Fitting a helical minibinder to a bacterial N-glycosidase

A binder for this site on the bacterial riboflavin biosynthesis intermediates N-glycosidase faced a mixed surface, where a tryptophan, leucines and prolines lay among polar side chains and exposed backbone. Covering nonpolar groups is generally favorable, but covering polar ones costs them their hydrogen bonds to water.

Target sequence: MPTPDSCLNVAYTSTDWRGVALSNFSLSPFLFEGVLLASVEGFIQGLKFPEGDARREQAFQSSAWEAKQAGEQADKTAAYWAGKHMPFGSPEHHQLVGRAVRTRIEQSPGLRQVLISTKGLVLKHETGHGPEPVVTSLPATIFCKVLTDLRDELIAHVK

Starting minibinder: MAKKSKKSRRKEEERKKKIAEEVNKLYDEFLEEILKLPNTKEAVKELQKAQKEIMKKFRKRRR

The predicted pose of the binder on its target:
């Protein structure tokens, strides 16, 4: 039975399919600020390569483990977007990735319904692969807050 | 060259939007059906299987 402290793990390894669908790893093509992306993970990984790098485009068109693998060789020094760069793990980087997380769901009626269906559940993000790195593209707390805030907005607009 | 890039960019943006809409519609239709099912490990596997098949269509379409 659902309770106020019931949790849903939003991760590709989740045992709840809604958590898988809402995961950044999941395929859900979307147009983000003029760029066609296969997944948020592809965006996260591709951002680590400067504009014009072939590996960036390969990552943008990937999802799941293919996207993660596409970014493994990149330096974690900067994220590159819209002709500019920002320090990796900076607030600007987090905000950029957060916008992509939001945009992906906003563009999908199906994902909007999945997110709404999680009403009353506490969203968490746990991969089972040890503690979160100190410097990351998107801290789990920010990811979950973006999803929770968007859920609240969507529920408010249904009426 | 510059005068043609404006129309070429707009056409490419419309193509990208169409691709996202077409593939996302398939994904959304699948999600709508899976929402009716019990939340089991089998549902997770079916979702991930569908994502792989839809990725194949995405790659074909964006070409």
């Amino acid at each position: 039975m659902p309770t106020p402290d019931s949790c849903l793990n939003v991760a590709y390894t989740s045992t709840d399919w809604r958590g898988v669908a809402l995961s950044n790893f999941s395929l859900s093509p979307f147009l983000f600020e003029g760029v066609l992306l296969a997944s948020v993970e592809g965006f996260i990984q591709g951002l680590k390569f400067p504009e014009g790098d072939a590996r960036r485009e390969q990552a943008f068109q990937s999802s799941a483990w293919e996207a993660k693998q596409a970014g493994e060789q990149a330096d974690k020094t900067a994220a590159y977007w819209a002709g500019k760069h920002m320090p990796f793990g900076s607030p600007e980087h987090h905000q950029l990735v957060g916008r992509a997380v939001r945009t992906r769901i906003e563009q999908s009626p199906g994902l909007r319904q999945v997110l709404i269906s999680t009403k009353g559940l506490v969203l968490k993000h746990e991969t089972g692969h040890g503690p979160e790195p100190v410097v990351t593209s998107l801290p789990a707390t920010i990811f979950c807050k973006v999803l929770t805030d968007l859920r609240d907005e969507l529920i408010a607009h249904v009426k | 060259m510059a005068k043609k890039s404006k129309k070429s960019r707009r056409k490419e943006e419309e193509r990208k939007k169409k691709i996202a809409e077409e593939v996302n519609k398939l994904y959304d239709e699948f999600l709508e059906e899976i929402l009716k099912l019990p939340n089991t490990k089998e549902a997770v596997k079916e979702l991930q299987k569908a994502q792989k098949e839809i990725m194949k269509k995405f790659r074909k379409r964006r070409r």

The 63-residue binder laid two helices across the site. Every structure and outcome here came from computation, with nothing measured in a laboratory.

The first step, D28→T in helix 1, gave a better predicted binder. Threonine gave up the aspartate's hydrogen bond to target S108 but kept the one to the backbone of target G110, while binder E32 and L35 gained contact with target Q113. A small, uncharged polar group may have been easier to bury here. This became the working design.

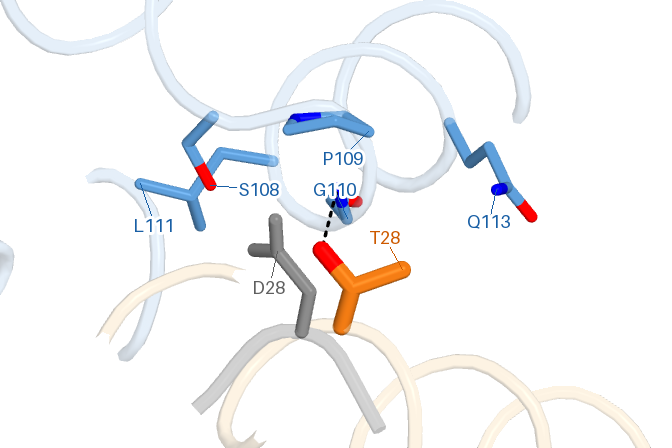
Binder D28→T near target S108, P109 and G110, with the old side chain gray, the new one orange and target residues blue. These views use one predicted model apiece and draw its polar contacts as dashes; the text follows the consensus of the predictions, so the two can differ.

With L31→K in helix 1 and V44→G in helix 2, the design came out far behind in the prediction. Binder L31 had rested against target W17, G110, L111 and V114, and binder V44 against target W17 and V20. The variant could not be placed reliably. Both replacements removed nonpolar packing surface, so either could have been responsible.

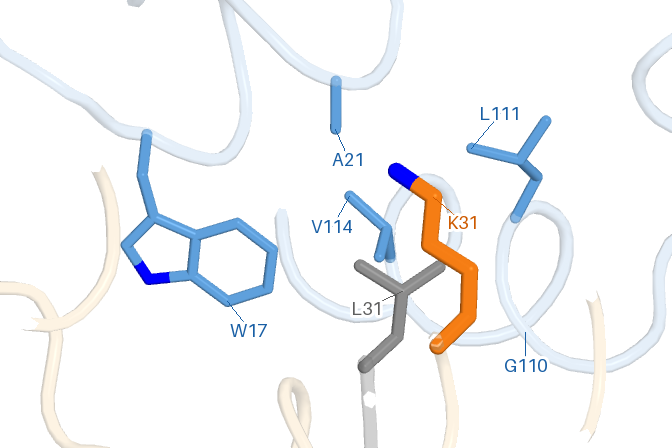
Binder L31→K beside target W17, G110, L111 and V114.

The replacement I19→E in helix 1 made a much poorer predicted binder. Isoleucine had leaned on target L36, and with glutamate no dependable arrangement emerged. A carboxylate was probably ill suited to covering a leucine.

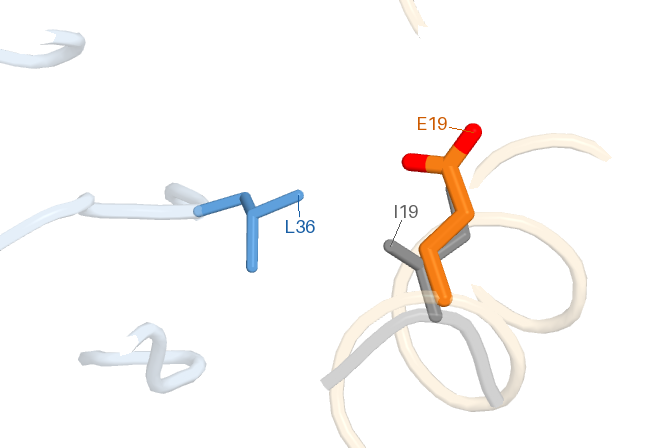
Binder I19→E beside target L36.

Pairing E13→F with L31→T, both in helix 1, was expected to give a weaker binder. Phenylalanine settled against target L31 and L36, whereas glutamate had only grazed the target. Threonine, however, hardly reached the patch around target W17 and V114 that leucine had covered, a loss that plausibly outweighed the added packing.

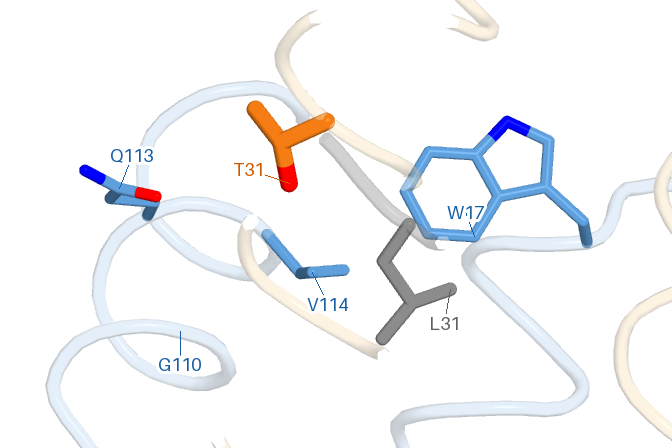
Binder L31→T near target W17, G110 and V114, with the old binder overlaid on the new pose.

R62→L, at the end of helix 2, left the prediction about level. Leucine still touched target Q61, but lacked arginine's hydrogen bond to it and its contact with target L36. Those interactions appeared dispensable here, though the working design kept arginine.

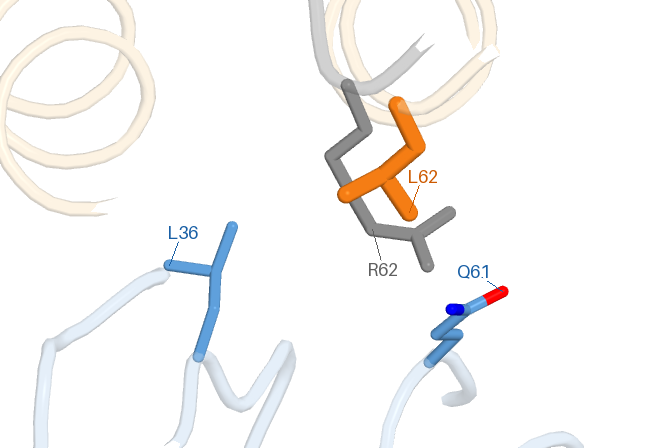
Binder R62→L beside target L36 and Q61.

The step combining Q51→H and R62→D in helix 2 produced a far poorer predicted binder. Binder Q51 had hydrogen-bonded to target S26 and lain against target L27, while binder R62 had reached target L36 and Q61. No trustworthy placement remained. Histidine may have fitted badly, or the short, acidic aspartate may have been unwelcome where leucine was tolerated.

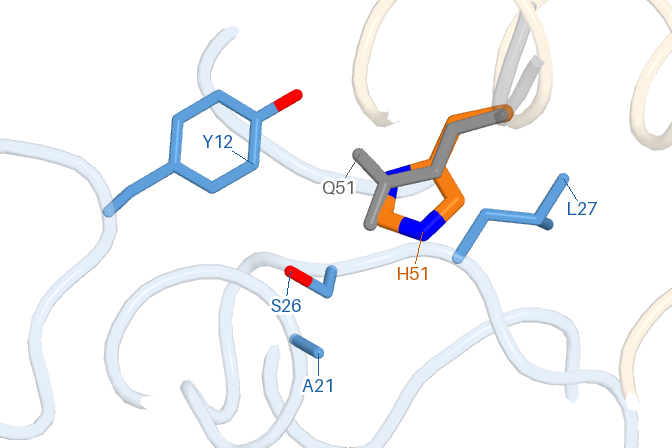
Binder Q51→H among target Y12, A21, S26 and L27.

E13→K in helix 1 together with Q51→I also fell far behind in the prediction. Lysine found no lasting partner, and isoleucine stayed against target S26 and L27 without glutamine's hydrogen bond. Binder K16 and R59 lost their bonds to the target backbone as well. Since binder E13 had made so little contact, losing glutamine seemed the likelier cause, although the pair was not separated.

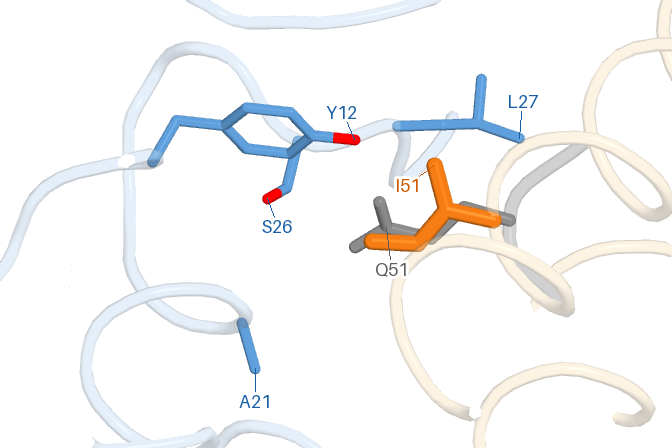
Binder Q51→I among target Y12, A21, S26 and L27.

A weaker binder was expected from L47→E with R59→K, both in helix 2. Leucine had covered target W17, V20 and A21. The binder now sat differently, with glutamate hydrogen-bonding to target S108 and the backbone of target G110, and lysine making none of arginine's contacts with target Q61 and E66. A charge facing the nonpolar patch may have driven the shift.

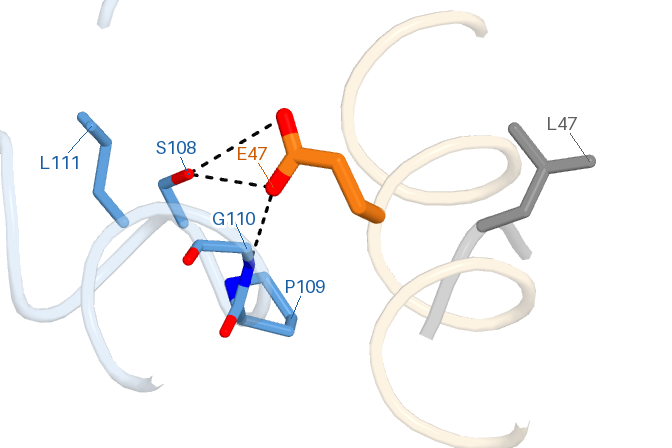
Binder L47→E near target S108, P109, G110 and L111, with the old binder overlaid on the new pose.

E13→R made neither a better nor a poorer predicted binder. Like glutamate, arginine only skimmed target L31 and G34, although binder K16 lost its bond to the target backbone. Charge seemed to matter little at this edge, and the replacement was not kept.

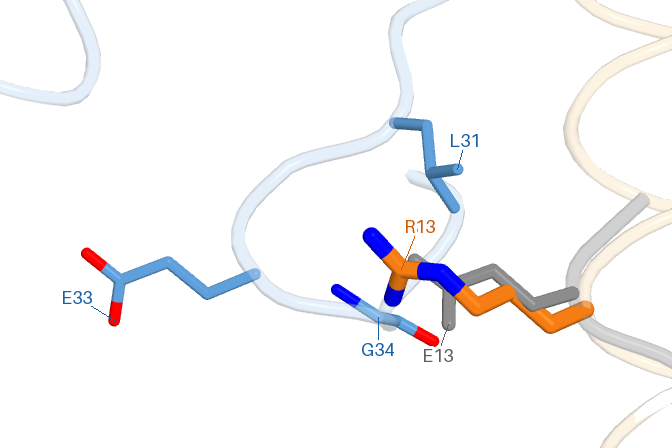
Binder E13→R near target L31, E33 and G34.

On its own, R59→K came out roughly even in the prediction and was not carried forward. Lysine preserved the salt bridge to target E66 while dropping the hydrogen bond to the backbone of target Q61. This pointed to L47→E as the main trouble in the earlier pair.

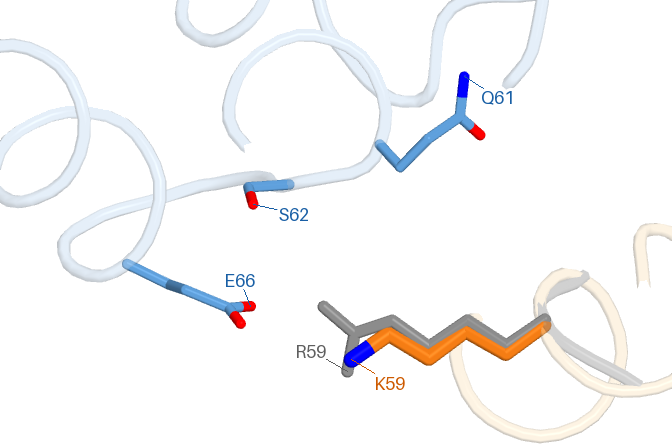
Binder R59→K near target Q61, S62 and E66.

I19→L yielded a poorer predicted binder. Leucine merely brushed target L36, where isoleucine had fitted closely, and new contacts elsewhere with target D16 and Y12 did not compensate. The two side chains are isomers, so shape seemed to matter here as well as nonpolar character.

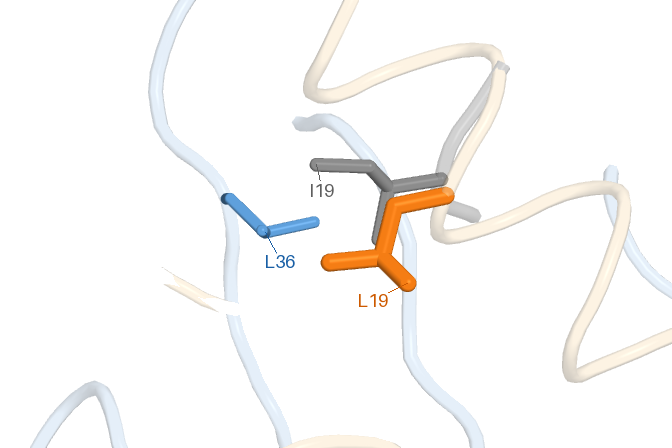
Binder I19→L beside target L36.

With V23→F and T28→I in helix 1, the design was expected to be a much weaker binder. Phenylalanine lay on target P29 just as valine had. Isoleucine, lacking a hydroxyl, lost the bond to the backbone of target G110, and binder E32 and L35 let go of target Q113. The missing bond offered one explanation and the ring's bulk another.

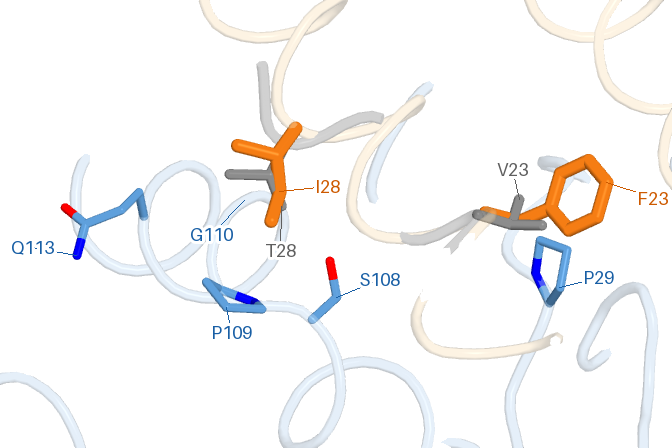
Binder T28→I and V23→F near target P29, P109, G110 and Q113.

L31→K with its helix 1 neighbor E32→F came out far behind in the prediction. Of the patch that leucine had covered, lysine reached only target G110, and faintly. Phenylalanine could not make glutamate's hydrogen bond to target Q113, while binder Y27 and T28 lost hold of target L111 and G110, respectively. Every variant lacking binder L31 had fared badly, suggesting that it mattered, though it was never replaced alone.

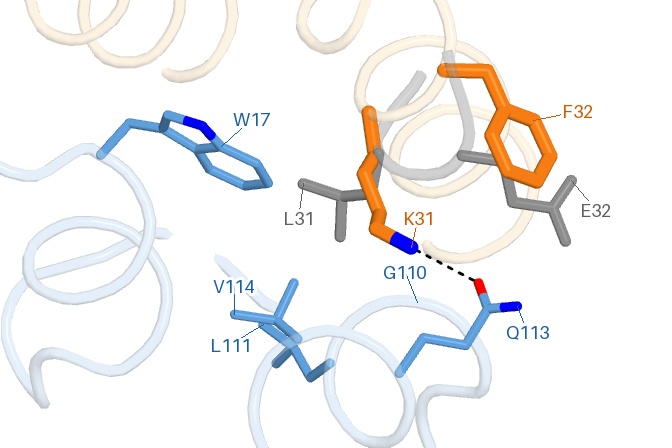
Binder L31→K and E32→F near target W17, G110, L111, Q113 and V114.

K16→R in helix 1 with T40→N in helix 2 came out ahead in the prediction. Threonine had lacked a regular partner, whereas asparagine hydrogen-bonded to the backbone of target T15 and W17 and rested on target D16. Its amide can both donate and accept hydrogen bonds, which suits exposed backbone. Arginine kept lysine's contacts with target G34 and L36 but not target L31. The contacts made asparagine the likelier contributor without proving it, and both replacements entered the working design.

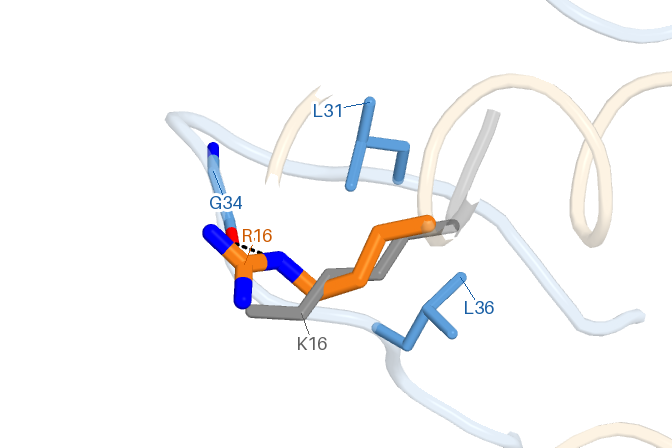
Binder K16→R near target L31, G34 and L36.

R16→K with L35→F in helix 1 was expected to bind about as well as this new working design. Lysine regained target L31, and phenylalanine added target V114 and S117 to leucine's contacts, but binder E32 lost its bond to target Q113. Unless opposing effects cancelled, arginine was not essential at binder position 16. Neither replacement was kept.

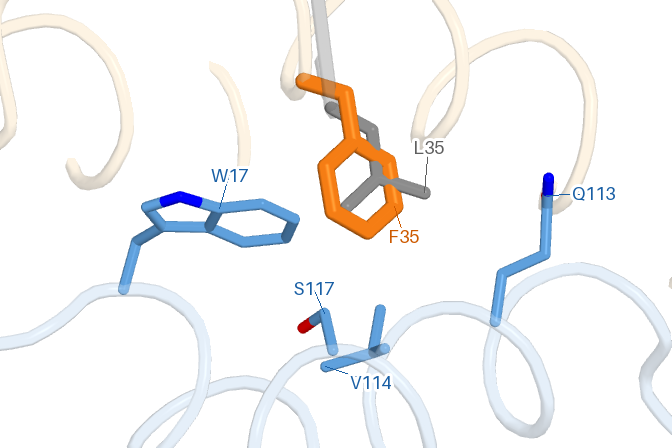
Binder L35→F near target W17, Q113, V114 and S117.

R62→Y gave a much poorer predicted binder. Tyrosine lay against target L36 and Q61 without arginine's hydrogen bond, and binder N24 shifted from target Q107 and S108 to the backbone of target P29. Leucine had earlier shed the same bond to target Q61 harmlessly, so that loss did not readily explain the result. The rigid ring may have nudged the binder out of position.

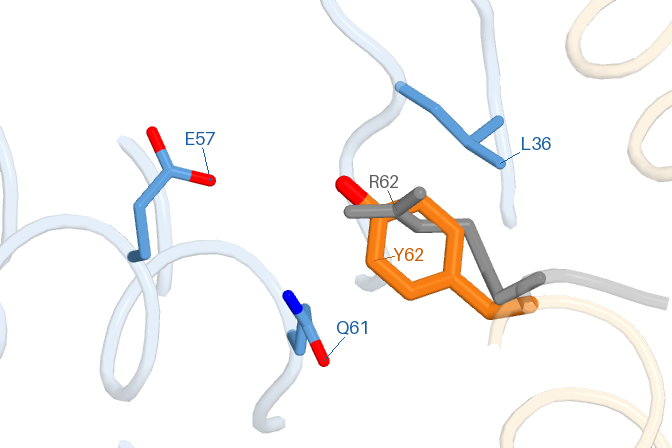
Binder R62→Y near target L36, E57 and Q61.

The best design overall carried D28→T, K16→R and T40→N. It was a far better predicted binder than the starting design, and its interface was modelled with confidence.

Final sequence: MAKKSKKSRRKEEERRKKIAEEVNKLYTEFLEEILKLPNNKEAVKELQKAQKEIMKKFRKRRR

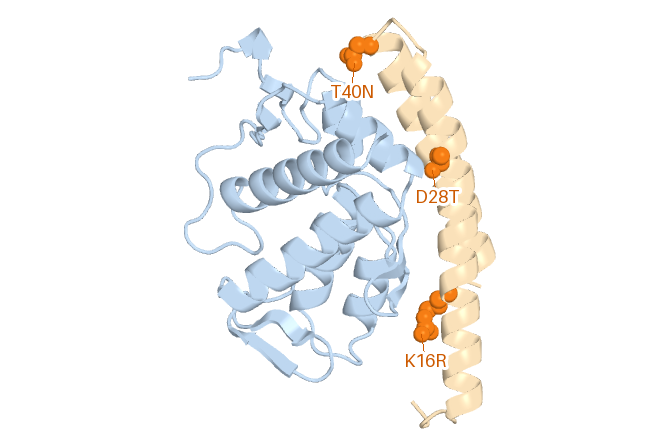
The final complex, with the target pale blue, the binder pale orange and the side chains that differ from the start as orange spheres.

Taken together, the predictions favored nonpolar side chains over the target's nonpolar patches: binder I19 on target L36, binder L31 on target G110 and L111, and binder L47 on target V20 and A21. Binder Y27, I34 and F58 added packing but were never varied. Around these, the favored designs offered neutral hydrogen-bonding groups, with binder T28 and N40 meeting the target backbone and binder Q51 meeting target S26. The evidence for binder positions 31, 40, 47 and 51 came from paired replacements and was less direct.

At the binder's edges, the predictions allowed glutamate or arginine at position 13, lysine or arginine at 59 and probably at 16, and arginine or leucine at 62. They argued against charge at binder positions 19, 31 and 47, against even a change of branching at 19, and against tyrosine at 62.